# A minibinder against a rotifer vomeronasal type-1 receptor

The surface this binder covers is largely helical, a spread of aromatic and aliphatic side chains with polar groups among them and a cluster of arginines at one end. It belongs to a vomeronasal type-1 receptor from Rotaria sp. Silwood1. The 94-residue binder meets it with its second and third helices.

Target sequence: MNSTTITLTVYLANIQIQIIRYLLTITLIIGNLSNLTNILIFSQHSLRSHICSWYFIGSSIGHLLYLNMGCLTRVISAWTHVLVLFNIRHTGHHQIAPTTLIGLNHEIRYRRRRLRKKDIQYIKLSLIQVAAYIVFNTLHGYNTIHEVITQNQIKTPEQRAIEGFLSGTGLNLHYVYTGITFFLYTLASETFRQACILFWKRWLEHLLHLMFLRSNHQTTVQIA

Starting binder: RRERRRRRRRRLRGGGGDDAAEEALDEDIEDMLPLAQRFQRVLTAFQFGAVFSVAAPGTISPRDLQRFNARMHIVAFALLAETLPEFTEVLRDM

The two are predicted to dock like this:
């Protein structure tokens, strides 16, 4: 291995570790808040009755699982100076039962036409999410397919360094995609923005009621 | 469905009034909503496939996992590529 190849490998590894430490840590924090908020908003009474809201709840649950099983592990490895390229091995046989969430839903033709505005909003949410999927996940998809196609080829150390960096970058973009869904939905849908405002107003009112009840002078603590 | 969209266009052309236009808009939204639901099913299925890929190391070989990941991406890209032109055709006919 010559000095140019060693320099390239170290340089790319250092860049990748810094990206994982900072970008994915932020993505993990914001992504957990984003997807939890999405679940709470779509679970509100006004949105819960529409079948499309359940698709977004399911998607958000998938994002949460992915972030906390994959992204968290990758972030911890980067901060403890463990090379991120090594997979974490389960030493015990931890069997995660596969849950097939693909439900066959019967579409009922008797829909209320008065909810036309909501249908348009769900179409907007789906479009922005597909656009984001393509933008953030094409590199990861390409790298994954390329690795399978070229798995039997002899590669130079320089090729392995570049492909490893691209693979890591593609994976980081995929994690970012799962972490930005709240912002995508607020950009695309006025109904989602209004539901978000109502959620926070209700939460604030709940906190104020708890604080008001606690500060009332007539609240008697009985030490019986 | 392409034939229904062409008949809808002919009604707008030959008919008048806001009721015909409003009915055509309702039919366009009705056609687009199942396509949007298909997008969500594809993306959700892909995302749970990705969860499996993260949870599966140690239970299946790394090569089998790589092949599974490649298949999931190929299927997702193929289904999106099949659905996007149909969706844009409905939009263009609006």
């Amino acid at each position: 291995m010559n000095s140019t190849t060693i320099t390239l490998t170290v340089y790319l590894a250092n860049i990748q570790i810094q990206i994982i430490r900072y970008l994915l840590t932020i993505t993990l924090i914001i992504g957990n808040l984003s997807n939890l908020t999405n679940i709470l908003i779509f679970s509100q009474h006004s949105l819960r009755s529409h079948i499309c809201s359940w698709y977004f709840i399911g998607s958000s649950i998938g994002h949460l699982l992915y972030l906390n099983m994959g992204c968290l592990t990758r972030v911890i490895s980067a901060w403890t100076h463990v090379l991120v390229l090594f997979n974490i091995r389960h030493t015990g046989h931890h069997q995660i039962a596969p849950t097939t969430l693909i439900g066959l839903n019967h579409e009922i033709r008797y829909r209320r036409r008065r909810l036309r505005k909501k249908d348009i909003q769900y179409i907007k949410l789906s479009l922005i999410q597909v656009a984001a999927y393509i933008v953030f996940n094409t590199l990861h998809g390409y790298n994954t397919i390329h690795e399978v196609i070229t798995q039997n080829q002899i590669k130079t150390p320089e090729q392995r360094a570049i492909e490893g960096f691209l693979s890591g970058t593609g994976l980081n973009l995929h994690y970012v995609y799962t972490g930005i869904t709240f912002f995508l939905y607020t950009l695309a849908s006025e109904t989602f923005r209004q539901a978000c405002i109502l959620f926070w107003k209700r939460w604030l009112e709940h906190l104020l009621h708890l604080m008001f009840l606690r500060s009332n002078h007539q609240t008697t603590v009985q030490i019986a | 469905r392409r034939e229904r969209r062409r008949r809808r266009r002919r009604r707008l052309r030959g008919g008048g009034g806001d009721d015909a236009a409003e009915e055509a808009l309702d039919e366009d939204i009705e056609d687009m909503l199942p396509l949007a639901q298909r997008f969500q099913r594809v993306l959700t299925a892909f995302q749970f496939g990705a969860v499996f890929s993260v949870a599966a190391p140690g239970t299946i070989s790394p090569r089998d996992l790589q092949r599974f990941n490649a298949r999931m991406h190929i299927v997702a890209f193929a289904l999106l590529a099949e659905t996007l032109p149909e969706f844009t055709e409905v939009l263009r006919d609006m």

None of these binders has been made or assayed; all structures and effects on binding are predictions. Each variant mutates the incumbent, the best design so far, and is compared with it.

## The middle of the interface

The first variant changes alanine 36 to serine, glutamine 40 to tryptophan and phenylalanine 46 to leucine, all in helix 2. It is far inferior by the score. In the incumbent, Ala36 lies against the target's Ile123, Gln40 touches its Tyr55 and Phe56 while hydrogen-bonding to Gln129, and Phe46 meets its Tyr133 and His174. The variant has no reliable pose, so crowding by the tryptophan is only a guess.

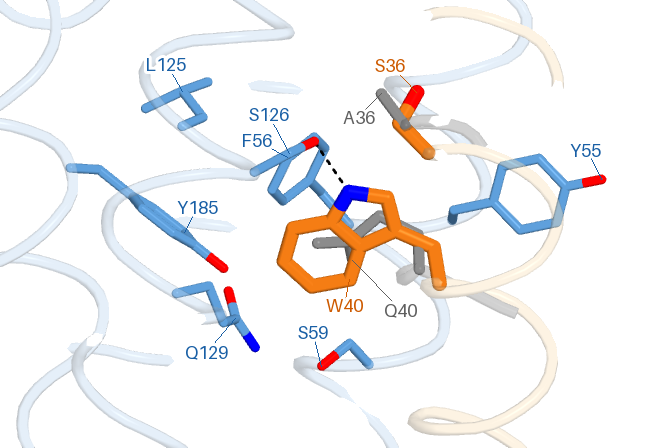
Glutamine 40 to tryptophan and alanine 36 to serine near target Tyr55, Ser126 and Gln129, with old side chains gray, new ones orange and target residues blue. Each close-up shows one of several predicted models, with close polar atoms joined by dashes; the text counts only contacts that most of the models share.

Mutating glutamine 40 to methionine and helix 3's phenylalanine 87 to leucine leaves the score about level. Met40 gives up the hydrogen bond but packs against the target's Tyr55, Phe56, Ser126 and Gln129, which may compensate. Leu87 keeps target Leu127 and loses Ile123. The incumbent stays.

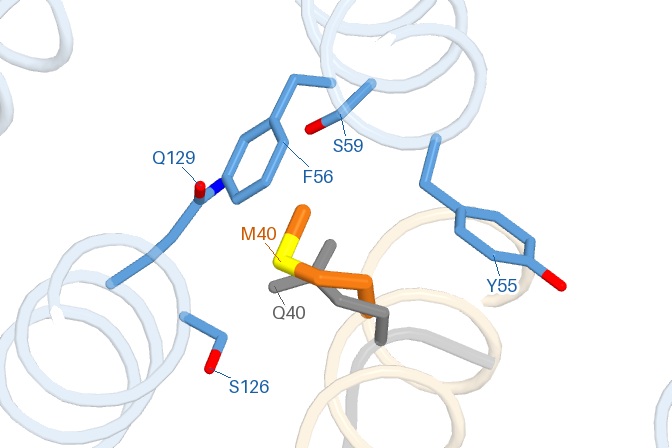
Glutamine 40 to methionine among target Tyr55, Phe56, Ser126 and Gln129.

Leucine 43 to phenylalanine, alone in helix 2, is far inferior. Both side chains touch the target's Gln129, Val130 and Tyr133, but the pose shifts. I infer that this site fits a leucine and cannot take a rigid ring without displacing the binder.

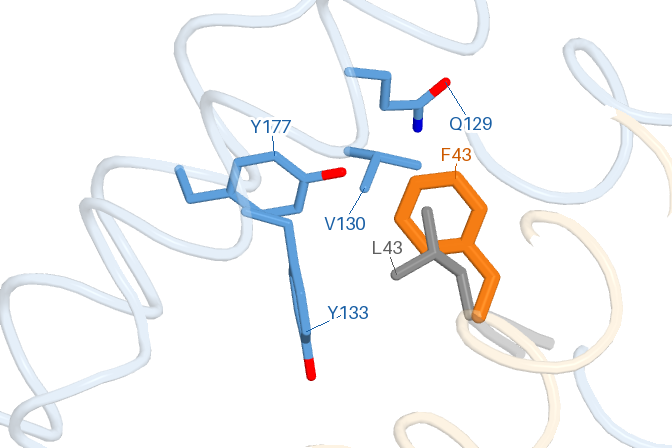
Leucine 43 to phenylalanine near target Gln129, Val130 and Tyr133, with the old binder laid onto the new pose.

## Helix 3 and its neighbors on helix 2

Next come phenylalanine 39 to valine, phenylalanine 77 to tryptophan and leucine 80 to glutamate. The score marks this variant as greatly inferior, and no dependable pose emerges. Phe39 had covered the target's Val130, while Phe77 and Leu80 on helix 3 shared its Tyr133. Shrinking one side chain, enlarging another and charging the third could each upset this nonpolar packing.

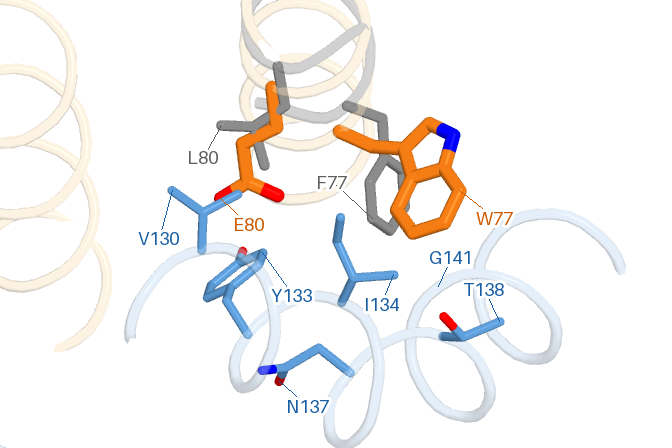
Phenylalanine 77 to tryptophan and leucine 80 to glutamate near target Val130, Tyr133 and Gly141.

With leucine 33 to lysine and histidine 73 to glutamine, the design is inferior by the score. Lys33 turns a packing contact with target Asp119 into a salt bridge. Gln73 trades the target's His140 for Ile145, and the binder's Phe77 loses target Tyr133. The new charge pair apparently does not offset the other changes.

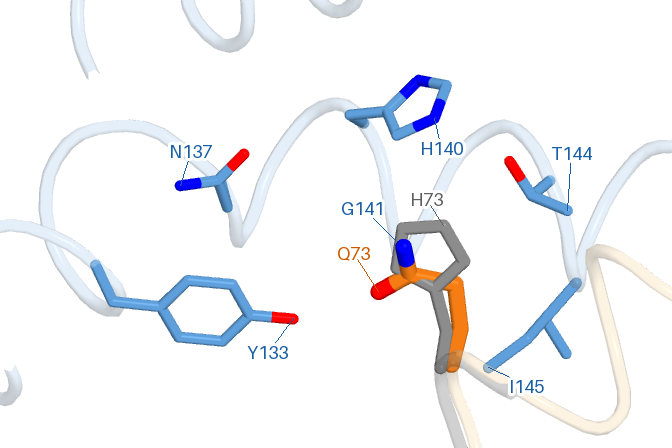
Histidine 73 to glutamine beside target His140, Gly141, Thr144 and Ile145.

## Along helix 2

A variant combining isoleucine 29 to valine, leucine 43 to phenylalanine and phenylalanine 48 to threonine proves far inferior. Ile29 had rested on the target's Arg116 and Ile120, and Phe48 on its Ile61 and Gly62; now the binder cannot be placed with confidence. Phe43 is damaging by itself, so we learn little about the other two.

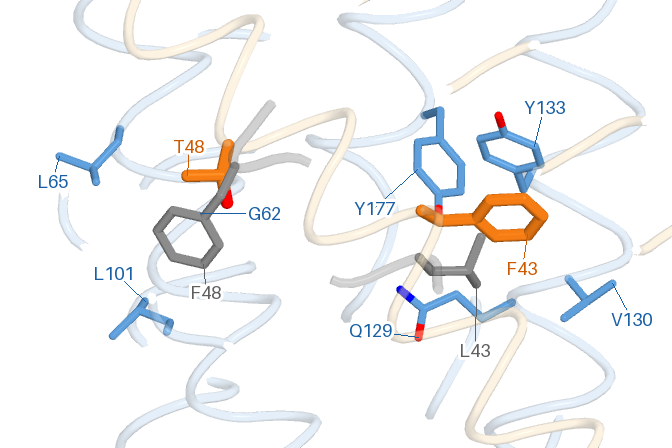
Leucine 43 to phenylalanine and phenylalanine 48 to threonine near target Gly62, Leu65 and Tyr133, with the variant laid onto the earlier pose.

Threonine 44 to isoleucine, with threonine 59 to isoleucine in the following loop, is superior by the score and becomes the incumbent. Thr44 only grazed the target's Tyr55, Gly58 and Ser59, whereas Ile44 packs against Tyr55 and Ser59. A larger nonpolar side chain plausibly fills a gap there. Binder position 59 has no steady contact either way, though its contribution cannot be excluded.

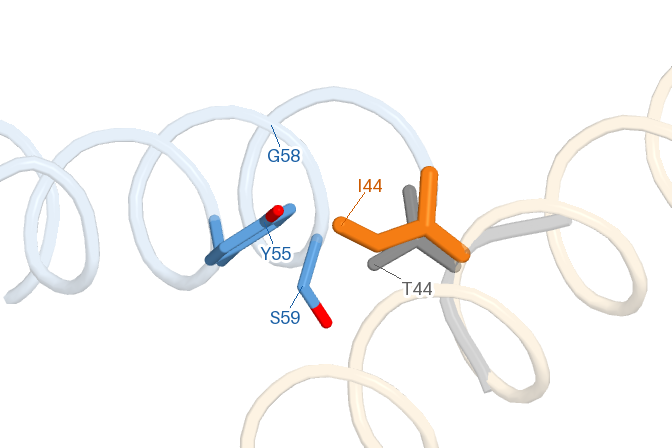
Threonine 44 to isoleucine beside target Tyr55, Gly58 and Ser59.

Changing glutamine 40 to threonine, phenylalanine 46 to glutamine and glutamine 66 to tryptophan gives a far inferior design. The shorter Thr40 loses the target's Phe56 and hydrogen-bonds to Ser126 instead of Gln129. Gln46 retains only target Tyr133, and Trp66, on helix 3, moves from target Val148 to Thr144 and Glu147. The pose shifts too, and no single cause can be separated out.

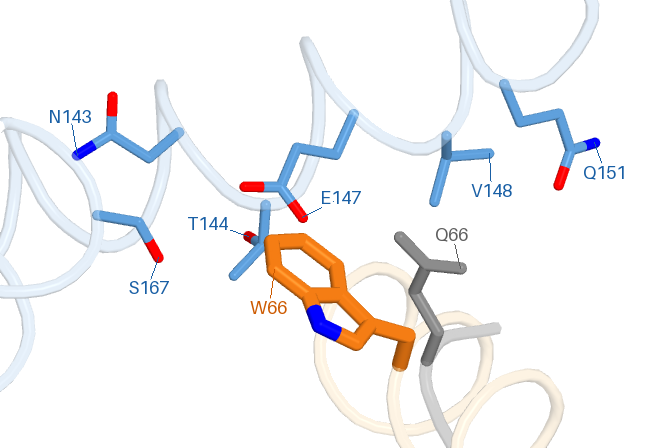
Glutamine 66 to tryptophan near target Thr144, Glu147 and Val148.

The score barely responds to isoleucine 29 to leucine plus glutamine 47 to aspartate, and neither is kept. Leu29 holds the target's Ile120 but loses Asp119. Where Gln47 packed against target Gly62 and His63, Asp47 hydrogen-bonds to Ser59 and His63. These polar partners seem to accommodate a carboxylate, though some packing elsewhere is lost.

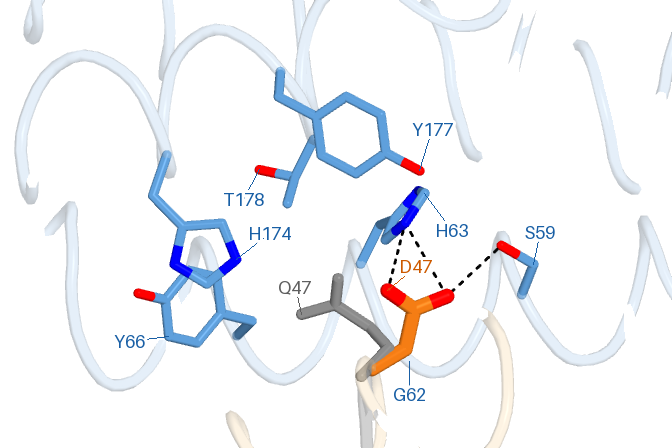
Glutamine 47 to aspartate near target Ser59, Gly62 and His63.

Glutamate 22 to aspartate, phenylalanine 46 to tryptophan and valine 54 to leucine together score about the same as the incumbent, which stays. Asp22 loses a marginal contact with target Arg113. Trp46 adds the target's Tyr177 to Tyr133, Asn137 and His174, and Leu54 covers the same Tyr66, Met69 and Gly70 as valine. Extra bulk seems to fit without net benefit.

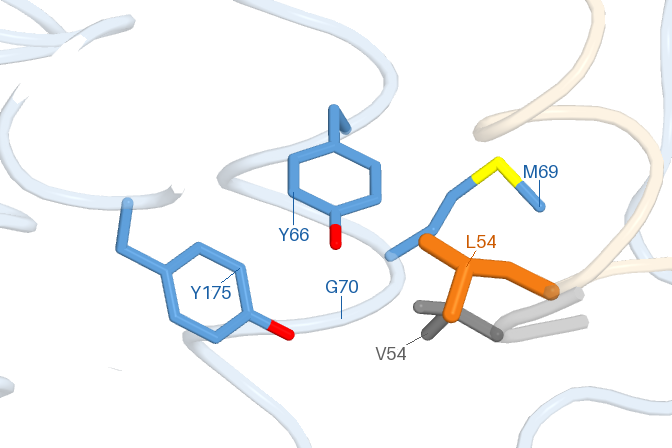
Valine 54 to leucine against target Tyr66, Met69 and Gly70.

Proline 34 to glutamate, a single mutation, is superior by the score and is carried forward. Neither residue steadily touches the target. Proline lacks the amide hydrogen that a helix uses for backbone bonding, so replacing it probably regularizes helix 2. The neighboring Leu33 now reaches target Cys52, although the binder's Asp26 and Arg63 lose contacts.

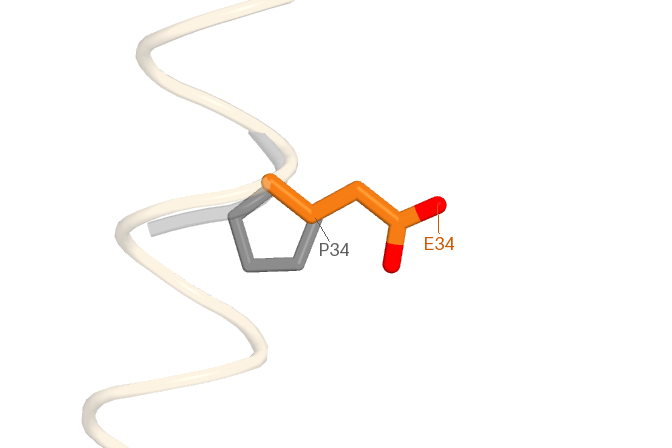
Proline 34 to glutamate, with no target residue close enough to draw.

Leucine 43 to arginine is inferior by a wide margin. Arg43 hydrogen-bonds to the target's Ser59 and Gln129 but abandons leucine's packing on Val130 and Tyr133. Burying a charge here is probably costly. Taken with the phenylalanine result, this suggests that both size and nonpolar character matter.

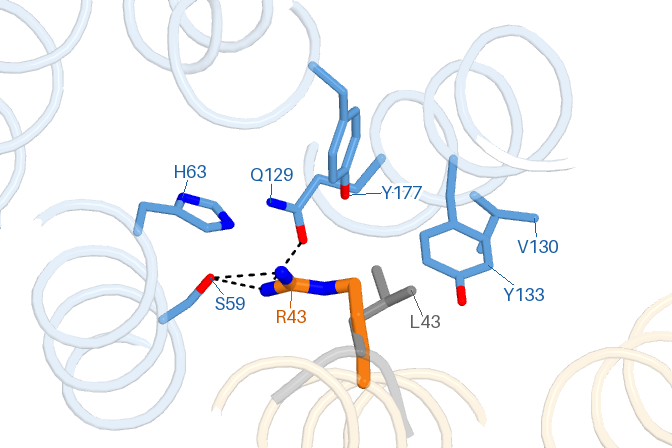
Leucine 43 to arginine among target Ser59, Gln129, Val130 and Tyr133.

## The connecting loop and flanking helices

Valine 54 to isoleucine, paired with isoleucine 59 to asparagine, makes no real difference to the score and is not adopted. Ile54, late in helix 2, keeps the target's Tyr66, Met69 and Gly70, while Asn59 makes no steady contact. That the loop tolerates a polar residue here suggests Ile44 supplied the earlier gain.

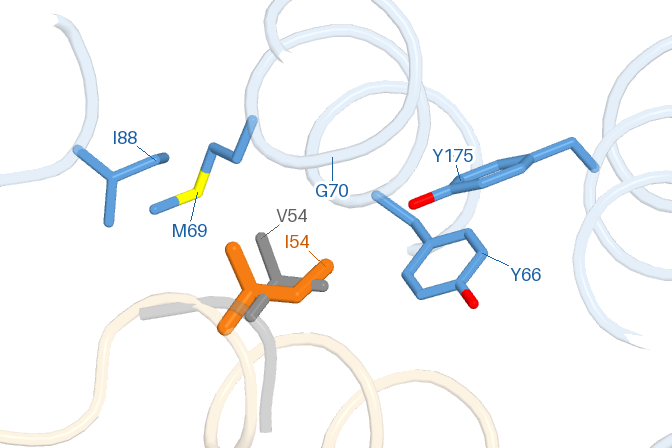
Valine 54 to isoleucine against target Tyr66, Met69 and Gly70.

Methionine 32 to leucine, phenylalanine 46 to alanine and phenylalanine 68 to tyrosine yield a superior variant, the new incumbent. Leu32 retains target Ile123, Ala46 keeps Tyr133 but loses His174, and position 68 on helix 3 remains out of steady contact. Elsewhere, the binder's Glu30 gains a salt bridge to target Arg109, and its Asn69 and His73 engage target Thr144. Removing the ring may let the helices settle differently, but none of the three mutations is tested alone.

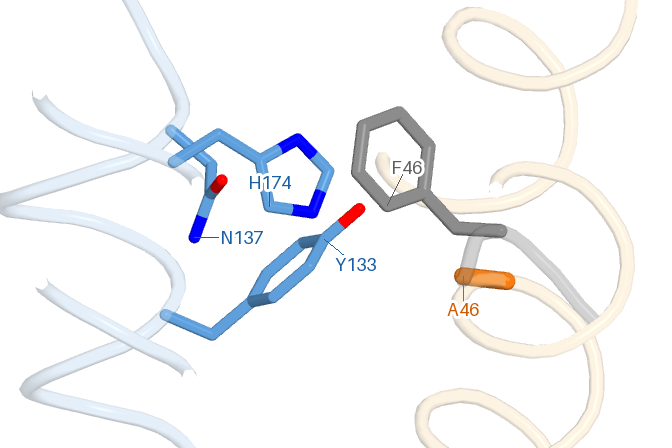
Phenylalanine 46 to alanine near target Tyr133, Asn137 and His174.

For arginine 38 to glutamine, isoleucine 60 to valine and arginine 63 to glutamate, the score is essentially unchanged, so the incumbent stands. Positions 38 and 60, in helix 2 and the loop, have no steady target partner. Glu63 on helix 3 loses arginine's hydrogen bond to target Gln151, and the binder's Glu30 loses its salt bridge. Both interactions appear dispensable in this combination.

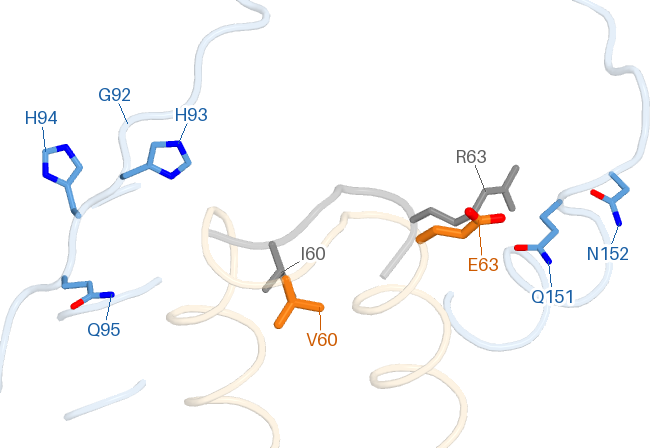
Arginine 63 to glutamate and isoleucine 60 to valine near target His93, Gln151 and Asn152.

## What this surface asks of a binder

The best design carries Leu32, Glu34, Ile44, Ala46, Ile59 and Tyr68. It is far superior to the start by the score, with a confidently predicted interface.

Final binder: RRERRRRRRRRLRGGGGDDAAEEALDEDIEDLLELAQRFQRVLIAAQFGAVFSVAAPGIISPRDLQRYNARMHIVAFALLAETLPEFTEVLRDM

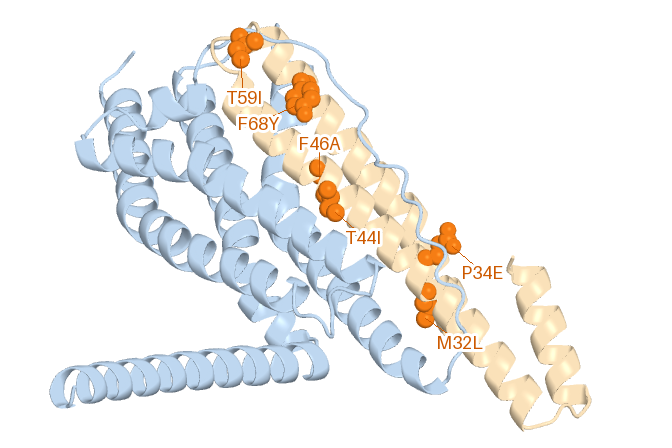
The final complex, target pale blue and binder pale orange, with side chains that differ from the start shown as orange spheres.

The predictions favor a nonpolar center, with leucine at binder position 43 against target Val130 and Tyr133, and isoleucine at 44 against target Tyr55. The binder's Phe39, Phe77 and Leu80 complete the packing around Val130 and Tyr133, and its His73 hydrogen-bonds to target Thr144, although these are only tested in combinations. At the edge, acidic Glu22, Asp26 and Glu30 are modelled pairing with the target's arginines.

Elsewhere the binder has more latitude. Position 40 appears to suit glutamine or methionine, 47 a polar side chain and 54 any of the three branched aliphatic residues, while 46 needs no ring. The predictions argue most directly against phenylalanine or arginine at 43 and proline at 34, and they give no reason to trade central packing for extra hydrogen bonds.